Interviewer: The target is the LWR-salt protein from Haloferacales.

Target sequence: MQANYVFRVTIRIDPSEVRLDPNTFETICRLPAATPGADGWLFFQHNLWRGDVADADHMRALLTDTLGAEVIEASFSELETDAAYRAALESEIETDLSRFNADSVEAVLHQHLGSSIHIRGSEAISGDE

Starting minibinder sequence: EEELEKIVEYILSVFKLLFRNQIENNDDISEEEAERFFEEALESAKKLLKYGKDNGMSKEDVIKKVYTVFIKLFNRFIDKLR

Designer: All the structures and outcomes here are computed predictions, and none has been tested by experiment.

Interviewer: What happens with Y67S and I71L in the binder's third helix?

Designer: That variant is predicted to bind far more weakly. Originally, Y67 lies against the target's I13, L20, N23 and F25 and hydrogen bonds to its T24 backbone, while I71 also meets F25. The variant cannot be placed reliably, so its contacts are unknown. Serine probably leaves that largely hydrophobic patch uncovered, though the two mutations aren't separated. The starting design remains the reference, the best so far, on which the next variant is built.

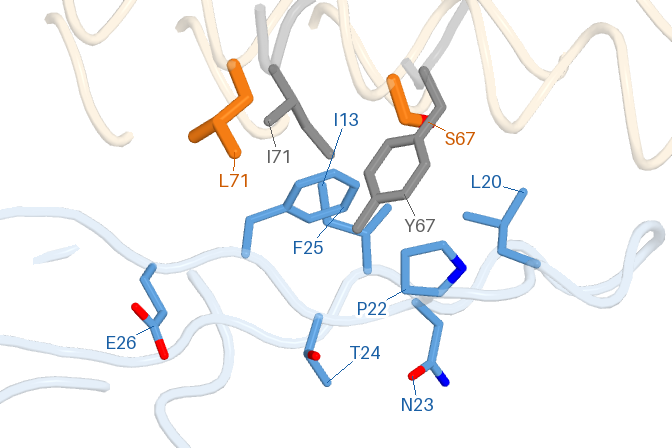
Y67S and I71L near target I13, L20 and F25, with old side chains gray, new ones orange and target residues blue. Each close-up shows one of several predicted models, with close polar atoms joined by dashes; some don't hold up in repeat predictions, and the text doesn't count them.

Interviewer: What about E3M, N21H, D27P and I71L?

Designer: Together they are expected to help, and all enter the reference. In the first helix, M3 rests against target E17, replacing a glutamate that put like charges close together. H21 keeps the contact with target L67 and the hydrogen bond to the R30 backbone, and adds C29. L71 reaches target P22 as well as F25, while loop position 27 still only grazes target Q2. Elsewhere, binder Y67 gains a hydrogen bond to the target's P22 backbone, but binder Q22 and N25 lose bonds to R30 and N4. Less repulsion and fuller packing may explain the gain, though no single mutation can take the credit.

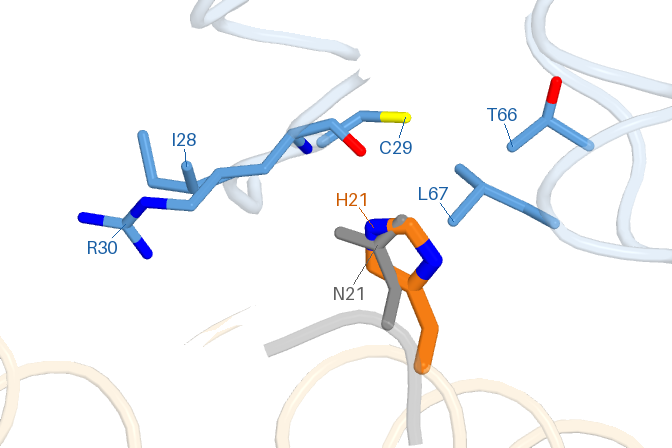
N21H beside target C29, R30 and L67.

Interviewer: How do Y10F, L18V, K64L and Y67N fare?

Designer: They are expected to hurt badly, so the reference stands. In the first helix, F10 keeps target P15 but loses I13, and V18 no longer reaches target F25 or L67. In the third, L64 gives up target V18, and N67 merely brushes I13 where tyrosine covered I13, L20 and P22. The likely cause is thinner hydrophobic contact along both helices.

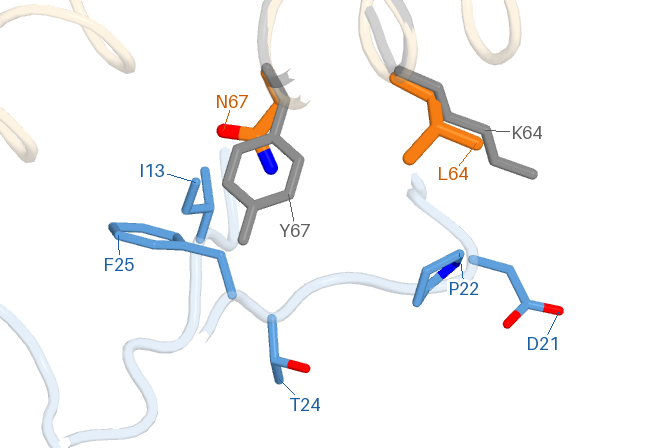
Y67N and K64L near target I13, D21 and P22, with the old binder laid onto the new pose.

Interviewer: And I7L, Q22N, Y67H and L71N?

Designer: This is expected to be a much weaker binder, with no dependable placement, and it is dropped. In the reference, I7 sits against target P15, E17 and V18, and Q22 hydrogen bonds to the target's I28 backbone. A shorter asparagine might miss that bond, and more polar side chains at 67 and 71 may suit their hydrophobic surroundings poorly.

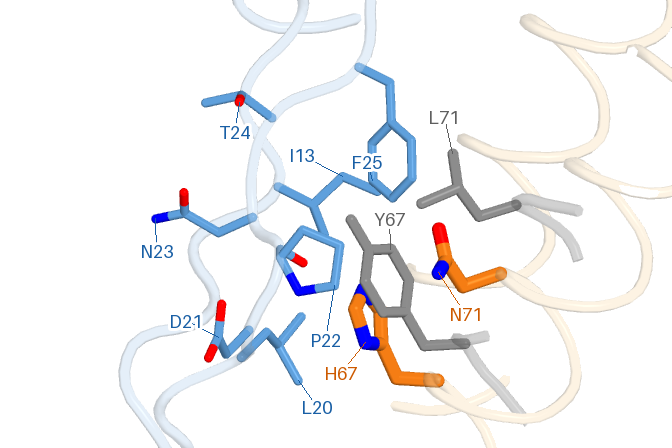
Y67H and L71N near target I13, L20, P22 and F25.

Interviewer: What do I11W and V14L do in the binder's first helix?

Designer: Predicted binding falls sharply, and neither is kept. Both original side chains touch target I13, and binder I11 also meets L20. Larger replacements may crowd this spot, but the variant has no trustworthy bound structure to confirm that.

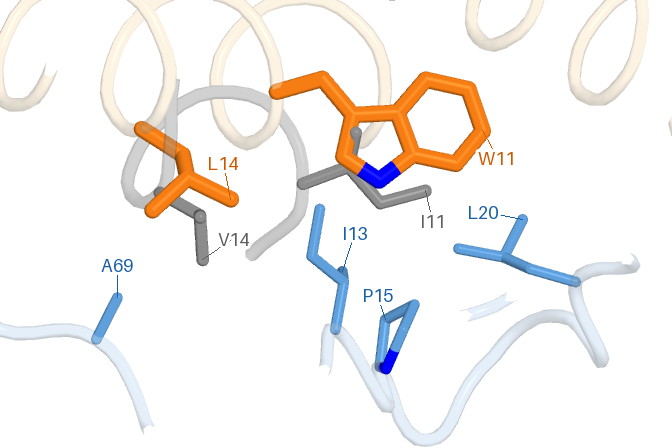
I11W and V14L near target I13, P15, L20 and A69.

Interviewer: What about Y67L with F74L?

Designer: The pair is expected to hurt greatly and is set aside. It removes the ring covering target I13, L20 and P22, its hydrogen bond, and the third-helix ring lying against target F25 and T27. No convincing binding arrangement emerges. Leucine is still hydrophobic, so I infer that at least one of these positions needs more than that, perhaps a ring's reach or the hydroxyl at 67.

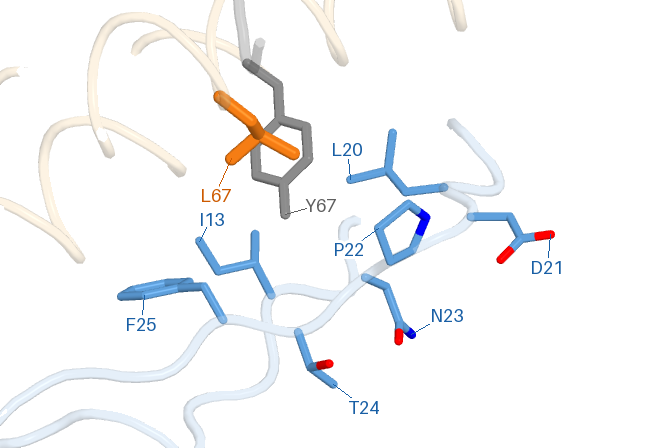
Y67L beside target I13, L20, P22 and F25.

Interviewer: And F74Y alone?

Designer: It is predicted to bind more tightly and becomes the reference. The ring stays against target F25 and T27, and the residue now also hydrogen bonds to T27. This mutation is isolated, so the gain is its own. Tyrosine seems to suit a spot where a hydrophobic side chain adjoins a polar one.

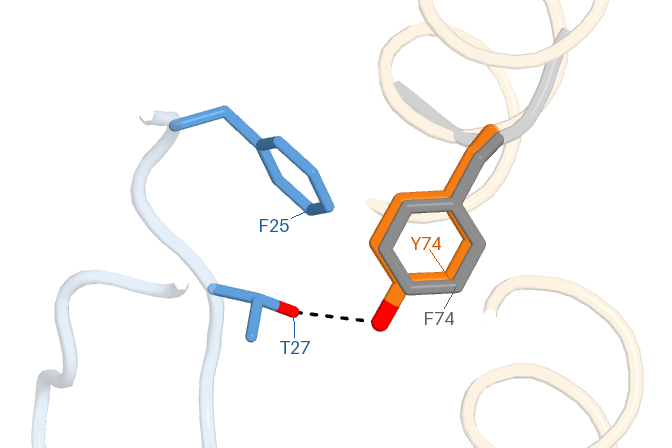
F74Y beside target F25 and T27.

Interviewer: What does E5Y do?

Designer: Expected binding stays about the same, so the reference keeps E5. Neither glutamate nor tyrosine makes lasting contact with the target from this first-helix position, which probably explains the indifference.

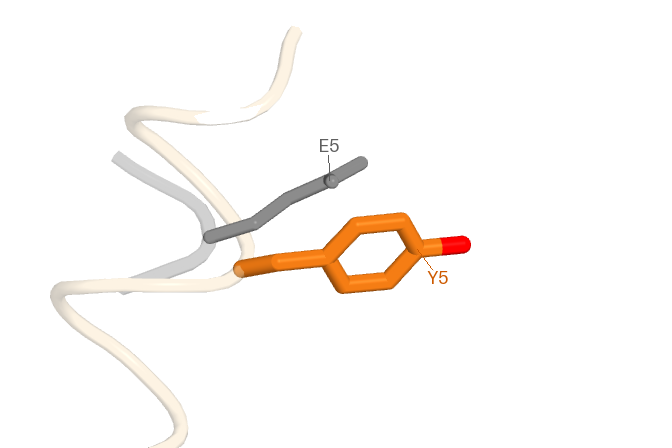
E5Y, with no target residue close enough to be drawn.

Interviewer: How about L71R and R82N?

Designer: They are expected to give a weaker binder and aren't carried forward. R71 still touches target P22 but loses F25, and the binder's terminal residue loses a faint contact with target I28. Target I13 also trades binder I11 for F15. Since position 82 is so marginal, I suspect the charged arginine is a poor substitute for leucine beside F25.

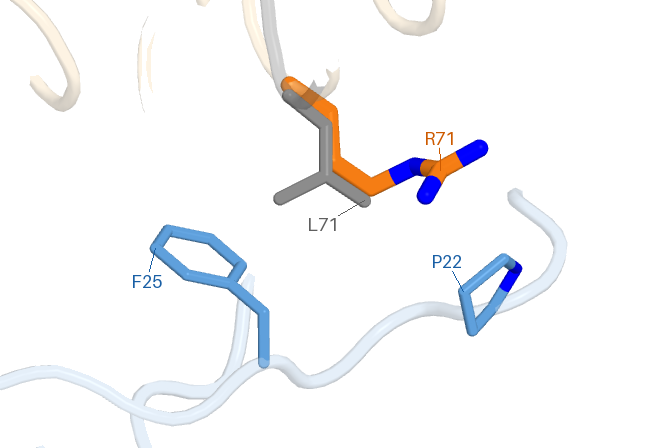
L71R beside target P22 and F25.

Interviewer: What comes of F15H, L18I, H21F and N26T?

Designer: That variant is predicted to bind more weakly, leaving the reference unchanged. H15 still meets target F25, I18 adds target I11, and F21 spreads onto target L31 and T66. In the loop, T26 loses target R30. The binder also shifts: its Q22 exchanges the bond to the I28 backbone for bonds to T27 and R30, its K64 leaves V18, and its Y67 leaves L20. The new contacts apparently fail to repay the disturbed fit.

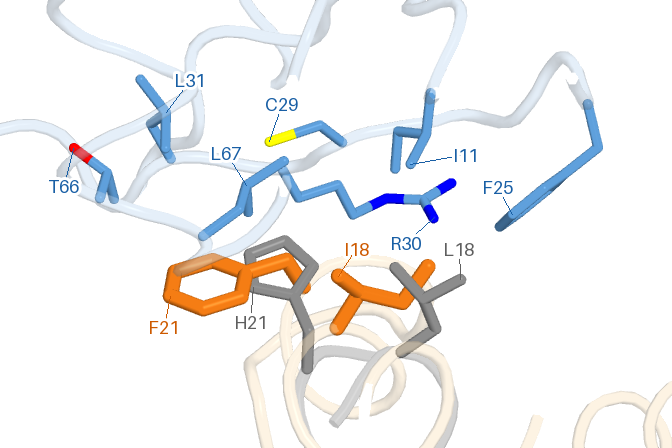
H21F and L18I among target I11, F25, C29, L31, T66 and L67.

Interviewer: And N26D by itself?

Designer: It is expected to make little difference, and N26 stays. Aspartate keeps the contact with target R30 and adds a salt bridge. The contacts don't explain why that brings no benefit, although charge pairs often gain little when they compete with water.

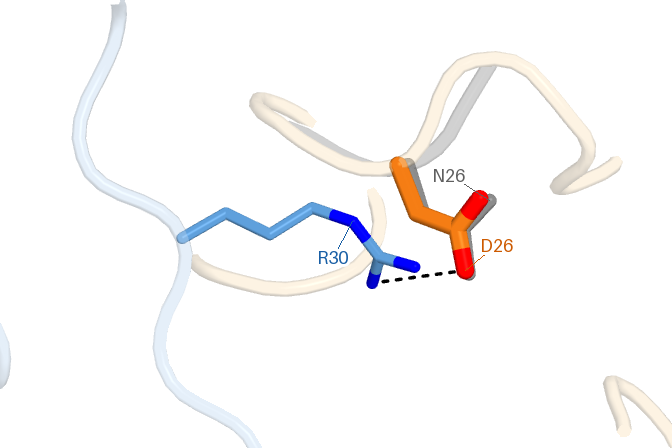
N26D beside target R30.

Interviewer: What if H21Y accompanies N26D?

Designer: That combination is expected to hurt, so it is dropped. D26 again forms a salt bridge with target R30. Y21 keeps histidine's contacts with target C29 and L67 and the bond to the R30 backbone, and adds T66, but neither mutated residue now nestles against R30. Because N26D alone is neutral, suspicion falls on H21Y, at least in this pairing. A larger ring may fit less well here, which would agree with the variant containing H21F.

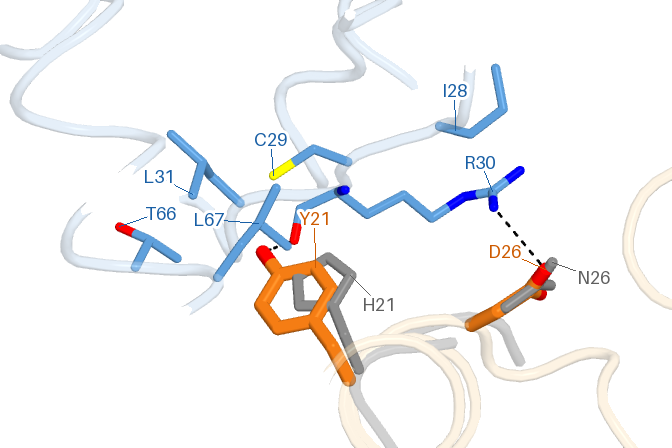
H21Y and N26D near target C29, R30, T66 and L67.

Interviewer: How do K6R and K64Q fare?

Designer: The result is expected to be a stronger binder, and both join the reference. In the first helix, K6 has no stable contact, whereas R6 forms a salt bridge with target E17. Q64 exchanges lysine's contact with target V18 for contact with D21 and a hydrogen bond to its backbone. Binder I11 loosens from target I13. Either new polar interaction could account for the gain, or both.

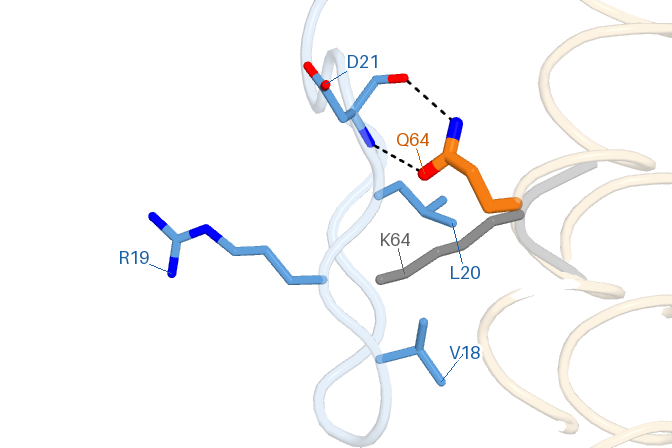
K64Q beside target V18, R19, L20 and D21.

Interviewer: What about E60A in the third helix?

Designer: Predicted binding is essentially unchanged, and E60 remains. Glutamate only skims target V18 and alanine makes no persistent contact, so there seems little at stake here.

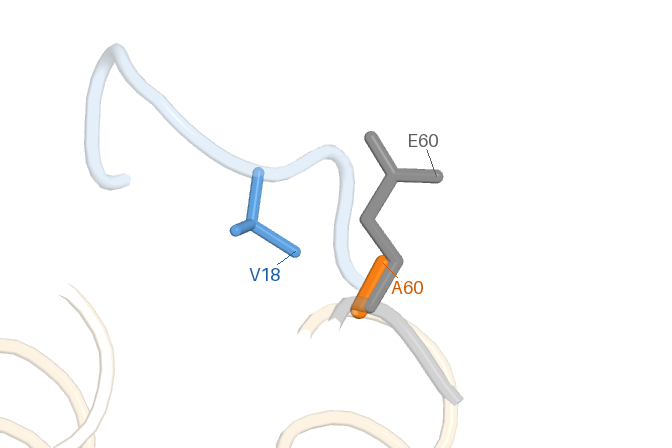
E60A near target V18.

Interviewer: And I7E?

Designer: It is predicted to bind more weakly, so I7 stays. Isoleucine lies against target P15, E17 and V18. Glutamate retains only P15 from that packing, instead making hydrogen bonds to target S16 and the E17 backbone. Contacts rearrange elsewhere too, with binder Y67 gaining target F25 but losing its bond to P22. The new bonds probably cannot offset lost hydrophobic contact and a negative charge near E17.

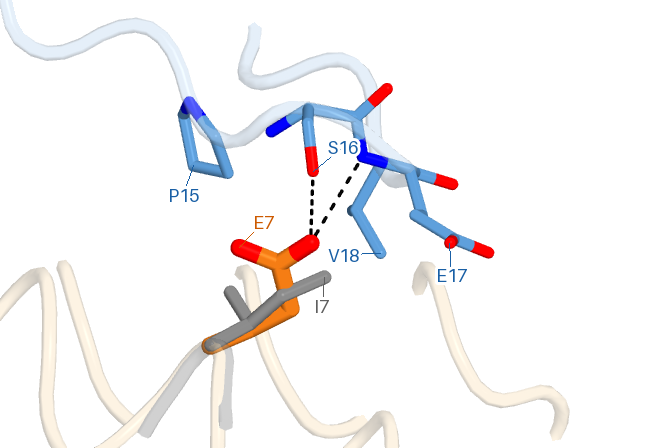
I7E beside target P15, S16, E17 and V18.

Interviewer: What happens with I11V, F15H, N75G and I78L?

Designer: Together they are expected to hurt, and none is kept. The contacts offer little explanation. V11 and L78 sit more firmly against target I13 and T27, respectively, H15 still meets F25, and G75 loses only a glancing touch with E26. Binder D28 does come near the like-charged target E80. Histidine may also be a poorer partner for F25, and glycine may destabilize the third helix, but those are inferences.

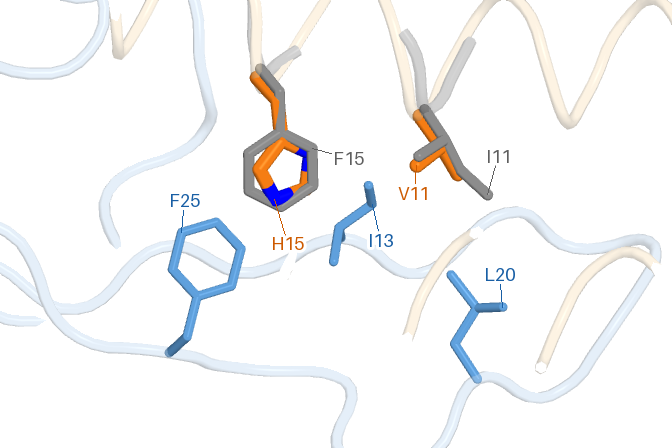
I11V and F15H near target I13, L20 and F25.

Interviewer: What about Q64G with L71F?

Designer: Weaker binding is predicted, and the reference holds. G64 loses both the contact with target D21 and the bond to its backbone, while F71 touches target P22 and F25 just as leucine does. The lost bond and a glycine within a helix are plausible causes, though the bulkier ring could contribute.

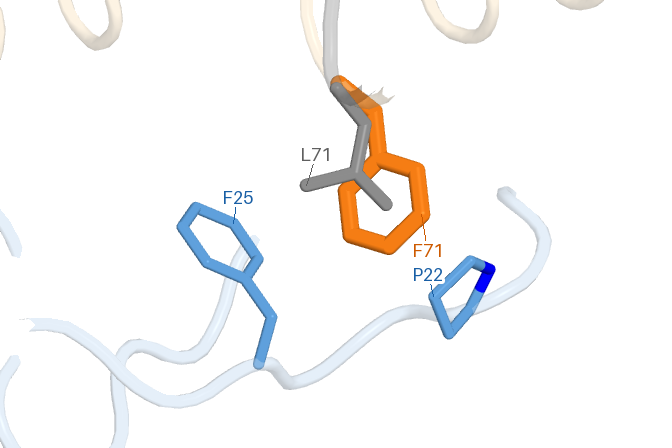
L71F beside target P22 and F25.

Interviewer: Which design comes out best overall?

Designer: The one carrying E3M, K6R, N21H, D27P, K64Q, I71L and F74Y. It is predicted to bind far more tightly than the starting design, and its interface is modelled with confidence.

Final sequence: EEMLERIVEYILSVFKLLFRHQIENNPDISEEEAERFFEEALESAKKLLKYGKDNGMSKEDVIQKVYTVFLKLYNRFIDKLR

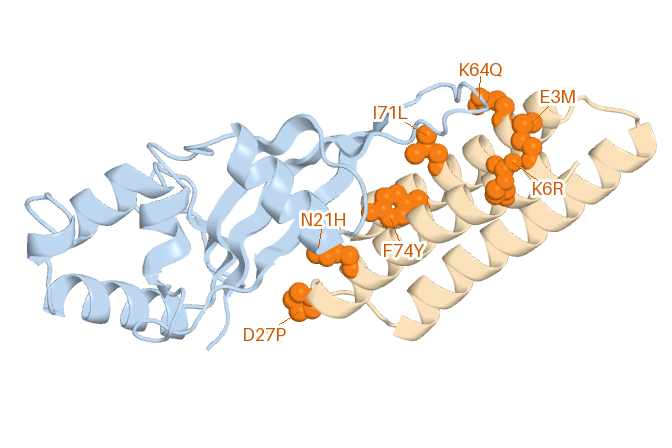
The whole final complex, with the target pale blue, the binder pale orange and side chains that differ from the start as orange spheres.

Interviewer: So what does this target want from a binder?

Designer: The predictions favor hydrophobic coverage from the first and third helices. In the first, I7 covers target P15 and V18, Y10 and V14 meet I13, F15 and L18 meet F25, and L18 also reaches L67. In the third, I63 meets target V18, Y67 spans I13, L20 and P22, and L71 bridges P22 and F25. Tyrosine at 67 looks especially valuable: every variant replacing it is predicted to bind far more weakly, although each carries other mutations too.

Around that core, they favor side chains that can hydrogen bond. Tyrosine at 74, bonding to target T27, is the clearest case, while binder H21, Q22 and Q64 engage the target backbone at R30, I28 and D21. Near target E17, they favor an uncharged residue at 3 and arginine at 6, though neither is tested alone.

They argue against an acid at 7 and, less certainly because the mutations come in groups, against charged or polar residues at 71, histidine at 15, extra bulk at 11, 14 and 21, and glycine in the third helix. The changes at 5 and 60 and the salt bridge from 26 bring no predicted gain. A new polar bond looks most promising when the hydrophobic packing around it stays intact.